# Fitting a helical minibinder to a PTS IIA protein

The surface covered by this binder consisted of one face of a helix, the edge of a sheet and the loops beside them, with hydrophobic side chains scattered among polar and charged ones. It belonged to a fructose-family IIA component of the sugar phosphotransferase system (PTS) from Spirochaetaceae.

Target sequence: MLKETLTVDLVTTDLPGSDKDQIIRALLDLICTTGKVKDPALALEDVLAHETGMSTGMEHGIAIPHAKTDAVDSLVACVGISPKKIDFESLDRKPAQIFIMTLSPRDGTGPHVQFLAEISRLLKDAKMRKQLLKAKSDEELLHLLIS

Starting binder, 76 residues: SKEELKELVKELAEEHGEAAEELAEVFYKMVEGGFTRLMLRVMGLYARGMDAEKRRFFEEMLEAMEEELEEEEAEQ

Predicted structure:
């Protein structure tokens, strides 16, 4: 699922933003480069509402802002590495630097779950997380995620 | 055990029919390939956005998988 969903244009080693709101907006901007987001304002609203309900800041410097939204017709995702440590109200109360955004239509549960399962399995490995943080190019970042 | 979880996936998928069909394959792959506490936490957040029928199936599976992790940790 990761290989089928991610391209070099959907990953970045230099995600802009200094707080949660700016990070979410930067991730959405990255996804919008696909042309697959029919209504960017609706997508943003849906992600922010979900994040406000419960933070998607996990453990180990990871956050996974996501939403089911009518703004897309299929699963779209992106991955961003921030050079800054961002407060994402994480479960372990530590800042995040590894960000994954996923958007899917309300009836596309299977692909969305499969993507989240695959990325979670990959990110559990501390060695992998260190490699992602040290990636020197978007191409290297993509290769680490899909190989 | 992995075998008990796989059987549970099959059983629940049959009970929930079409609503569970696409998710059953994903859960089967998660059980086969191994799952982690991080994965289950991410899935729990995701489940909050599901319709009631899919959410019930999803949460039943997550509960069983979490119990398996707890049993494995207790044996160490």
């Amino acid at each position: 699922m990761l290989k089928e969903t991610l391209t070099v244009d959907l990953v970045t080693t230099d995600l802009p933003g200094s707080d949660k709101d700016q990070i979410i907006r930067a991730l959405l901007d990255l996804i919008c480069t696909t042309g697959k987001v029919k209504d960017p304002a609706l997508a943003l609203e849906d992600v922010l509402a979900h994040e406000t309900g419960m933070s998607t800041g996990m453990e180990h410097g990871i956050a996974i802002p996501h939403a089911k939204t009518d703004a897309v017709d299929s699963l779209v995702a992106c991955v961003g590495i921030s050079p800054k440590k961002i407060d994402f109200e994480s479960l372990d109360r530590k800042p995040a630097q590894i960000f994954i955004m996923t958007l899917s239509p309300r009836d596309g549960t299977g692909p969305h779950v499969q993507f989240l399962a695959e990325i979670s399995r990959l990110l559990k490995d501390a060695k992998m997380r260190k490699q992602l943080l040290k990636a020197k190019s978007d191409e290297e970042l993509l290769h680490l995620l899909i190989s | 055990s992995k075998e008990e979880l796989k059987e549970l996936v099959k059983e629940l998928a049959e009970e929930h029919g079409e609503a569970a069909e696409e998710l059953a394959e994903v859960f089967y792959k998660m059980v086969e390939g191994g799952f982690t506490r991080l994965m289950l936490r991410v899935m729990g957040l995701y489940a909050r956005g599901m319709d009631a029928e899919k959410r019930r199936f999803f949460e039943e599976m997550l509960e069983a998988m979490e119990e398996e992790l707890e049993e494995e940790e207790a044996e160490q």

All structures and binding effects described here were inferred by computation, not observed in an experiment.

The binder's third helix made most of the initial contacts, laying L38, M39, V42, M43, L45 and Y46 across the target's helix around L116 and its loop around M58. The second and fourth helices added support near target V113. Each trial altered the best design so far, called the template, and was judged against it. Substitutions were carried forward only when the prediction improved.

## Along the third helix and its flanks

The first trial was Y46M, which on this prediction would make binding no different. The tyrosine had hydrogen bonded to target K68 and H112. Methionine gave up those bonds but still lay against target H112, V113 and L116, suggesting that covering this patch mattered more than bonding to it. Y46 stayed.

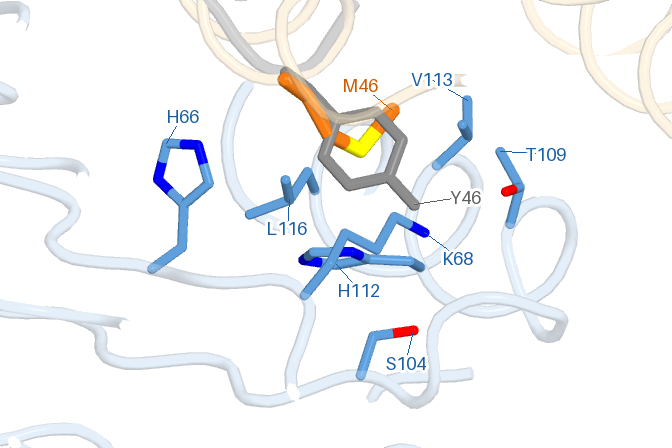
Y46M, with the old side chain in gray, the new one in orange and target residues, including K68, H112, V113 and L116, in blue. Throughout, dashed lines are the polar contacts of just the one model drawn; the text follows the consensus of the predictions, so the two can differ.

Introduced into the template, L38F produced a gain in predicted binding. Leucine, near the start of the third helix, had touched target M58, S120 and L123. Phenylalanine kept M58 and S120 and exchanged L123 for E59 and I62. Its broad ring probably filled the space between the target's loop and helix more fully. L38F joined the template.

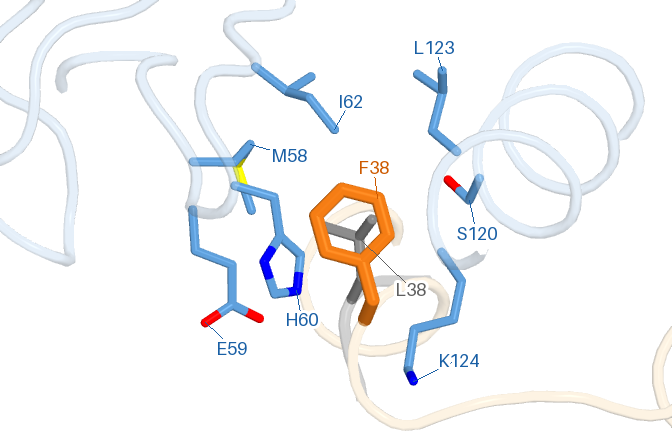
L38F among target M58, E59, I62, S120 and L123.

From what the model said, L45I likely had no effect on binding. Leucine had rested against target M54, T56 and H66, while isoleucine met M54 and M58. This looked like an even trade between similar hydrophobic side chains, and leucine remained.

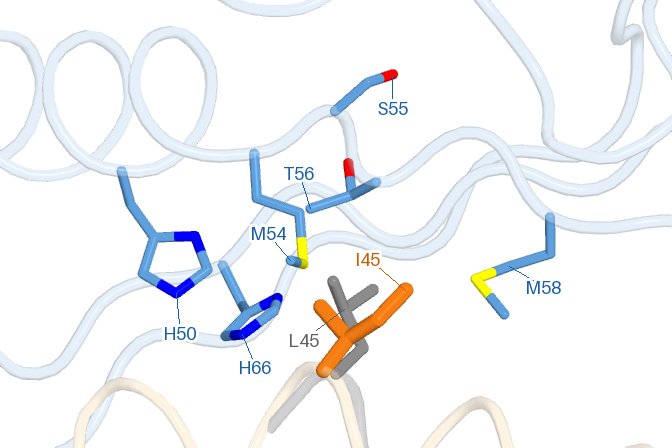
L45I beside target M54, T56, M58 and H66.

When K54L went into the binder's fourth helix, predicted affinity held. Both lysine and leucine only grazed target T109, so there was probably little to gain. The hydrogen bond from binder Y46 to target H112 disappeared at no evident cost, and the template kept K54.

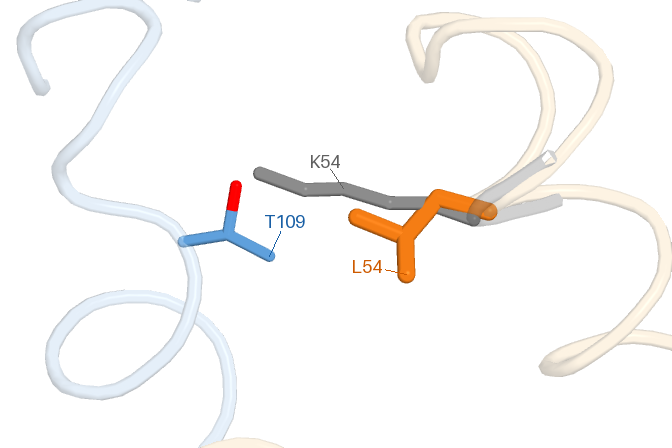
K54L near target T109.

With G33R/L45N applied, modelled binding was enhanced. At position 33 in the second helix, arginine merely brushed target R121, as glycine had. Asparagine at 45 touched target M54 and M58 and formed hydrogen bonds that leucine could not, to H50, H66 and the backbone of S55. Binder R41 also gained packing against target E59 and L91. Satisfying the polar groups around position 45 seemed the likelier explanation, but neither substitution was tested alone. Both were carried forward.

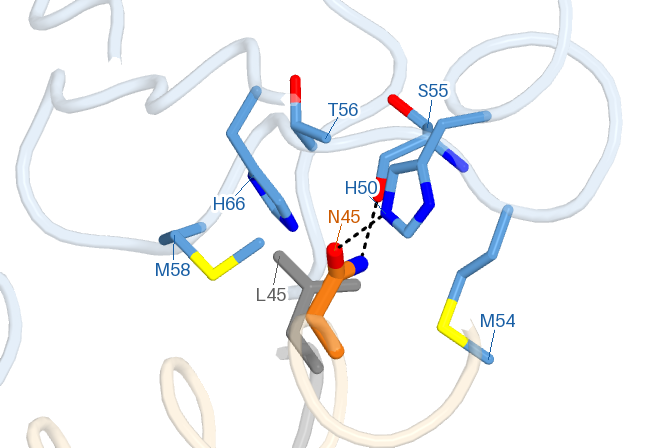
L45N among target H50, M54, S55, M58 and H66.

## Between the target's loop and helix

On this prediction, F38H would make binding much weaker. Of the phenylalanine's target partners, M58, E59, I62 and S120, histidine retained only M58. Binder R41 also lost its packing on target E59, although binder M50 picked up target T109. A smaller, more polar ring apparently suited this largely hydrophobic spot poorly.

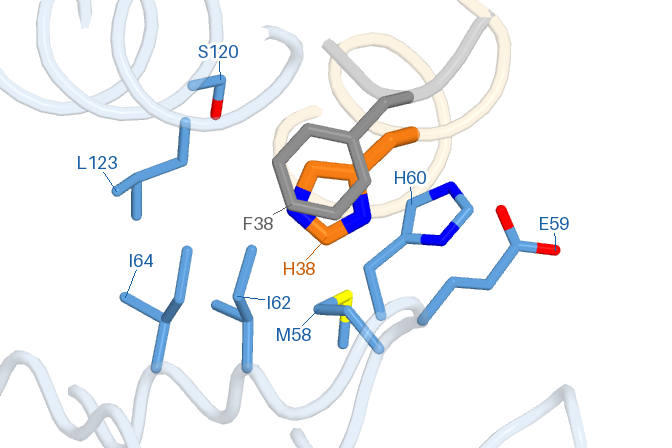
F38H with target M58, E59, I62 and S120.

Introduced together, F38H/F58Y produced a large loss in predicted binding. In the template, F38 had sat by target M58 and I62, and the fourth helix's F58 against target V113. Neither replacement could be placed reliably, leaving no new contacts to interpret. F38H had been very damaging alone, so the effect of F58Y remained unknown.

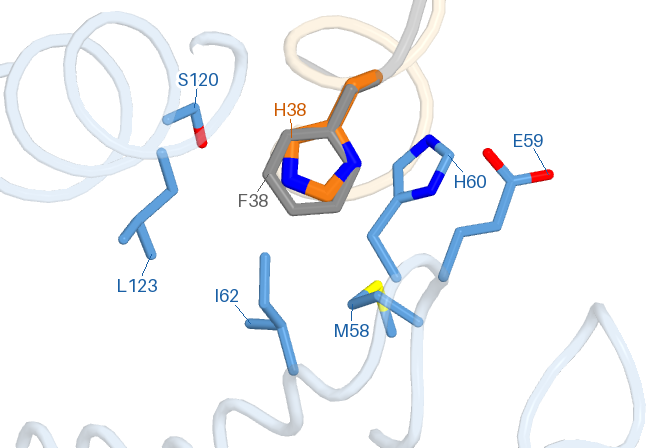
F38H, from the F38H/F58Y trial, near target M58, E59, I62 and S120.

## The margins near Q114 and E59 of the target

According to the model, V26I likely left binding unchanged. Valine, on the second helix, had covered target G110 and V113. Isoleucine's extra carbon reached Q114 as well, but the added contact brought no clear benefit, and valine stayed.

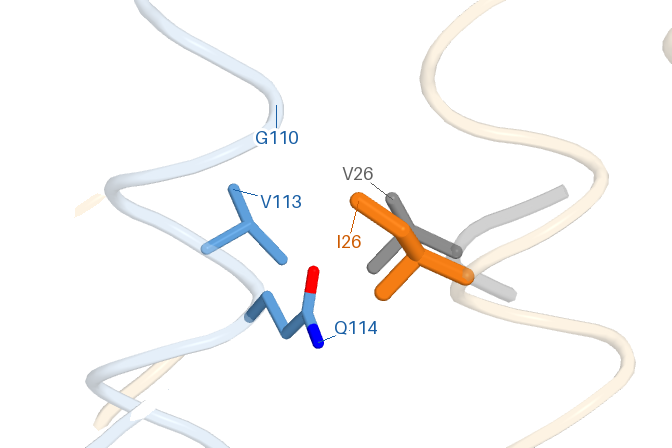
V26I against target G110, V113 and Q114.

When R41E was put into the third helix, computed affinity held. A salt bridge to target E59 gave way to two negative charges close together, while packing against target E59 and L91 persisted. Tolerance of this reversal suggested that the bridge was worth little, as is common where water screens charges. The template kept R41.

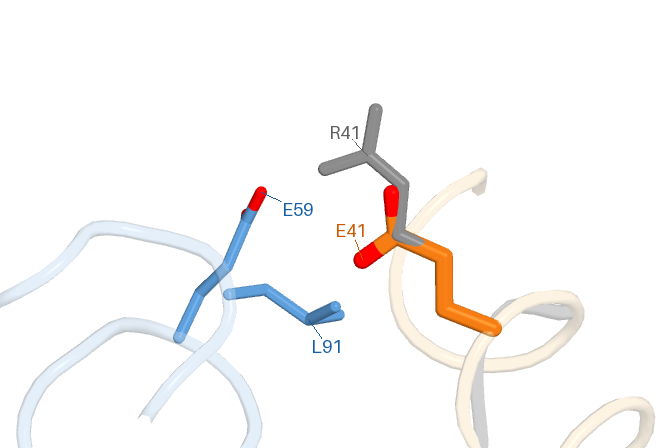
R41E beside target E59 and L91.

With V26D/R41F applied, binding was predicted to be reduced. Aspartate kept valine's contacts and added a hydrogen bond to target Q114. Phenylalanine lost the salt bridge to target E59 and leaned on M58 and L91. Placing a charge against hydrophobic target V113 may have cost more than the new bond repaid, though the trial could not separate the two substitutions.

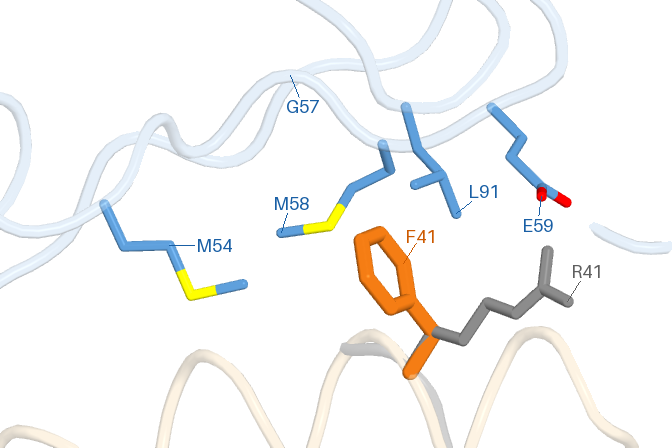
R41F near target M58, E59 and L91.

## Around S120 and L116 of the target

By this prediction, F38R would make binding far weaker. Phenylalanine had nestled among target M58, E59, I62 and S120, whereas the model found no dependable position for arginine. A flexible, charged side chain was presumably a poor stand-in for the ring, even with acidic E59 nearby.

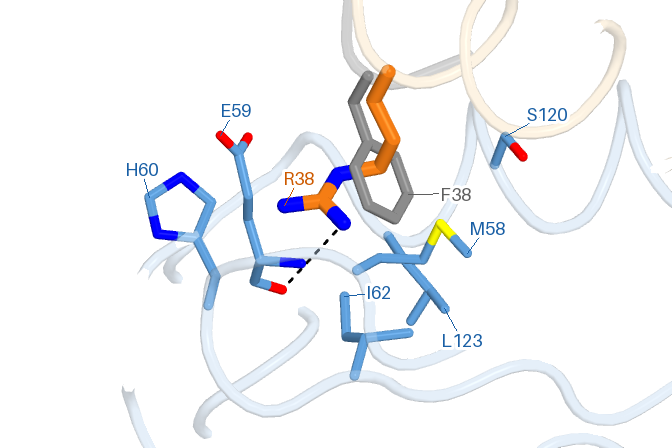
F38R with target M58, E59, I62 and S120.

Placed in the template, F38V produced a steep loss in computed binding. Its placement was also uncertain. Valine is hydrophobic, but it was probably too short to span the gap from target M58 and I62 to S120, and its branched shape is less comfortable in a helix.

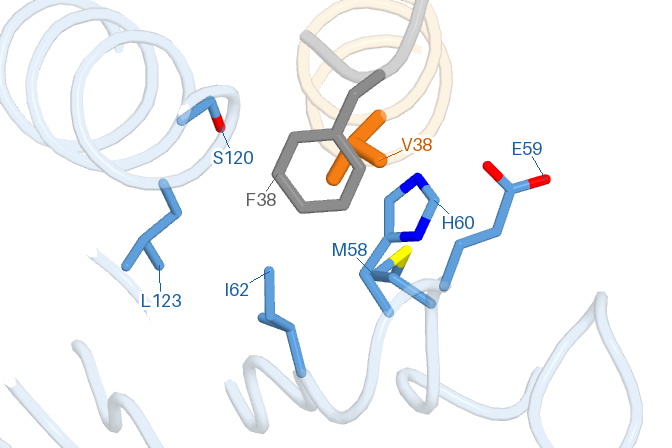
F38V near target M58, I62, S120 and L123.

From what the model said, M39F likely diminished binding greatly. Methionine had stretched along A117, S120 and R121 of the target helix, and phenylalanine lost R121. Its neighbours suffered too: binder F38 lost target E59, and binder M43 lost target V113 and A117. New contacts from binder R33 to target R121 and binder K54 to target T109 did not compensate. The rigid ring may have kept the helices from settling together.

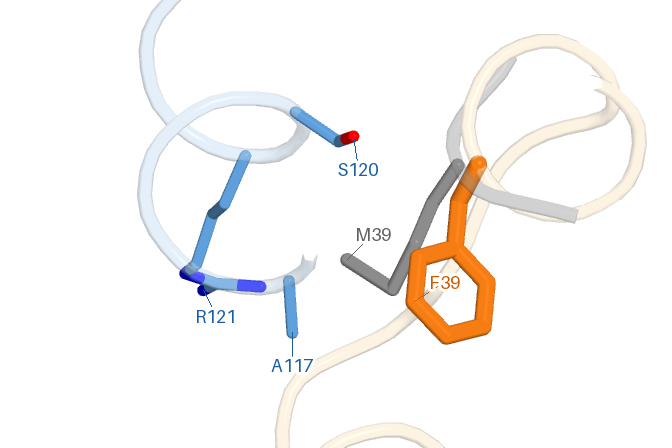
M39F against target A117, S120 and R121.

When M43L went into the third helix, predicted affinity rose. Methionine had touched target V113, L116 and A117, while leucine touched only L116, so the contacts did not explain the gain. One possibility was that leucine, being less flexible, gave up less freedom on binding. M43L entered the template.

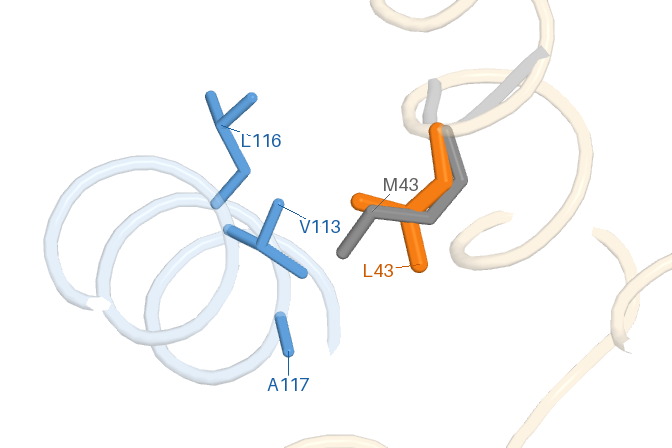
M43L facing target V113, L116 and A117.

## The start of the target helix

With E22F/F58V applied, modelled binding was sharply reduced. E22, on the second helix, had hydrogen bonded to the backbone of target T109 and G110, where the first turn of a helix offers free NH groups to an acidic side chain. Phenylalanine could only lie against target G110 and P111. Meanwhile, valine at 58 lost phenylalanine's hold on target V113.

Other contacts shifted as well: binder V26 lost target G110, Y46 switched its hydrogen bond from target K68 to H112, and binder L43 and M50 gained target V113 and T109, respectively. Either substitution, or both, could have caused the decline.

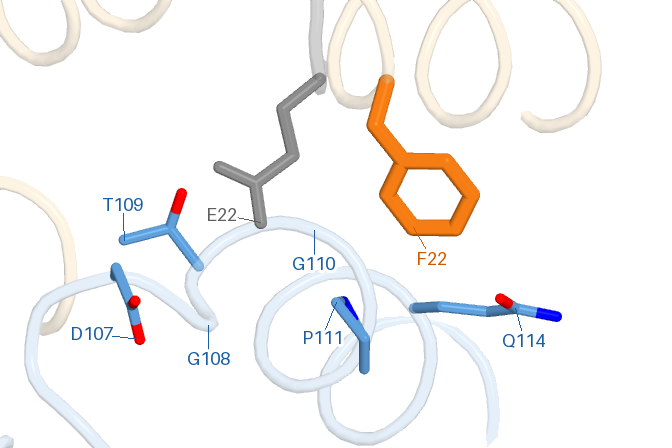
E22F near target T109, G110 and P111.

On this prediction, K54Q would leave binding about the same. Glutamine, like lysine, scarcely reached target T109, and it was not kept. Binder E22 lost its bonds to the backbone of target T109 and G110 here too, which cautioned against blaming the previous result on those bonds alone.

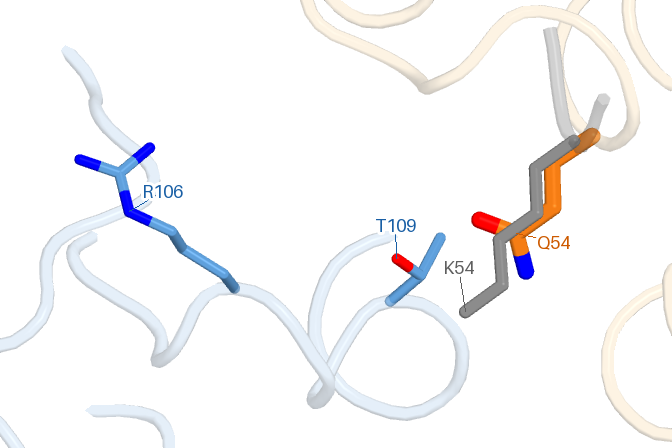
K54Q near target R106 and T109.

## The sheet edge and neighbouring loops

Introduced into the template, Y46W produced a loss in predicted binding. Tryptophan kept tyrosine's packing partners, added target H66, bonded to H112 and held K68 through its backbone instead of its side chain. Binder E22, L43 and R48 also gained contacts, while R41 lost target L91. These mostly richer contacts did not account for the result, though the bulkier ring may have fitted with some strain.

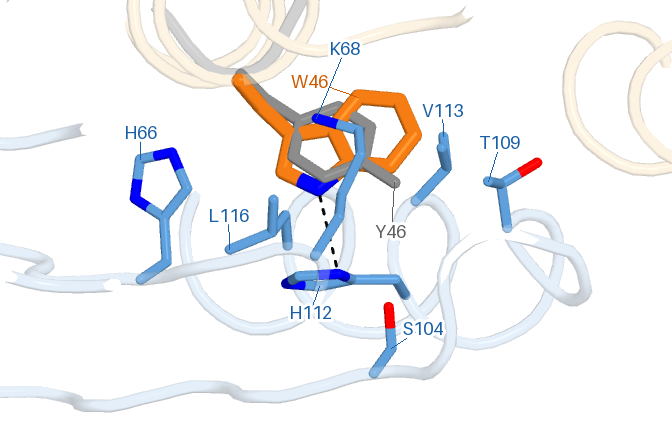
Y46W among target H66, K68, H112, V113 and L116.

Judging by the model, R41S likely had no effect on binding. Serine abandoned arginine's salt bridge to target E59 and only skimmed M58 and L91. Together with R41E, this suggested that position 41 contributed little. Arginine stayed in the template.

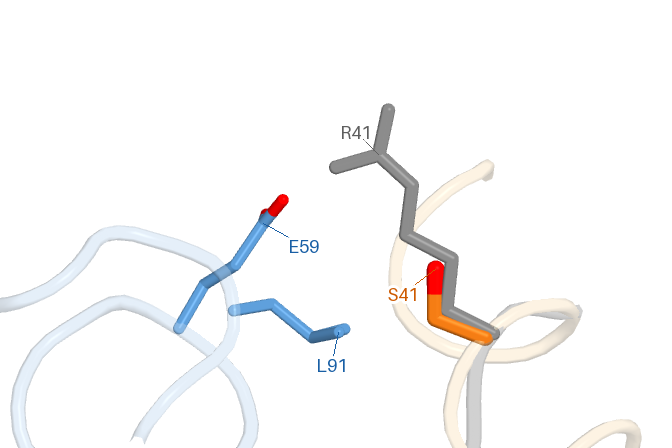
R41S beside target E59 and L91.

When R48P was put into the loop after the third helix, computed affinity rose. Arginine had touched only target M54. Proline added packing on target H50, and its backbone accepted a hydrogen bond from K68. The backbones of binder N45 and Y46 gained bonds to target H50 and K68, respectively, while their side chains lost bonds to H66 and K68. Proline's rigidity may have held the backbone carbonyls toward these partners. R48P was kept.

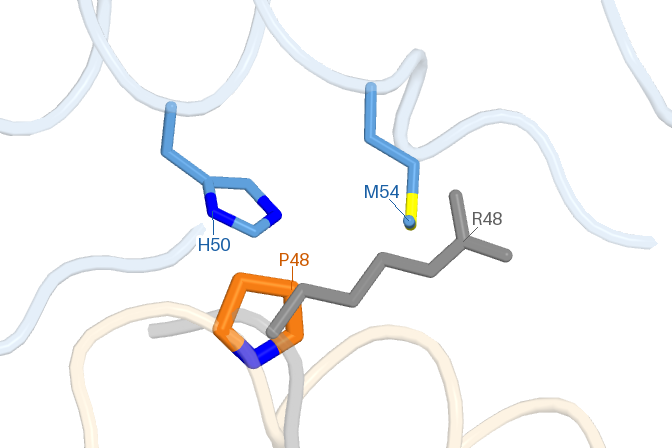
R48P against target H50 and M54.

## What this surface asked of a binder

The best design overall carried G33R/L38F/M43L/L45N/R48P. It was predicted to bind far better than the starting design, and its interface was modelled with confidence.

Final sequence: SKEELKELVKELAEEHGEAAEELAEVFYKMVERGFTRFMLRVLGNYAPGMDAEKRRFFEEMLEAMEEELEEEEAEQ

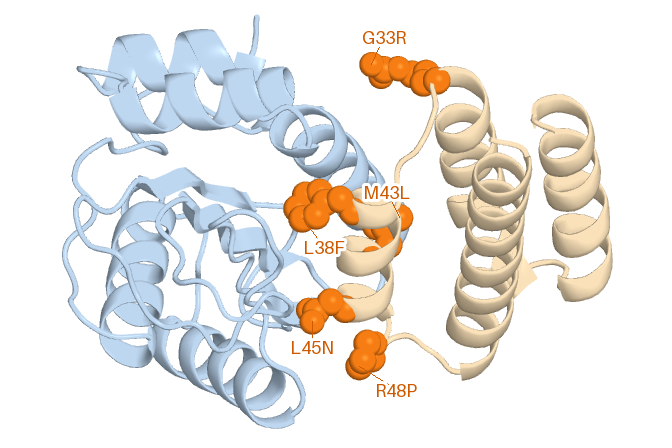
The final complex, with the target in pale blue, the binder in pale orange and the side chains that differ from the start as orange spheres.

The predictions favored an interface carried by the binder's third helix, with closely fitted hydrophobic side chains: phenylalanine at 38 by target M58 and I62, flexible methionine at 39 along the target helix, and leucine at 43 on target L116, beside the unvaried binder V42. Further along, they favored hydrogen bonding toward target H50, S55 and K68, with asparagine at 45 (tested only alongside G33R) and proline at 48. Tyrosine or methionine served at 46, while positions 41 and 54 tolerated every single substitution tried.

The predictions argued against small, polar or charged residues at 38, and against the extra bulk of phenylalanine at 39 or tryptophan at 46. Less conclusively, since the evidence came from paired substitutions, they favored keeping E22, F58 and a hydrophobic side chain at 26. Across this surface, predicted binding seemed to depend more on how well a side chain fitted than on how many target residues it touched.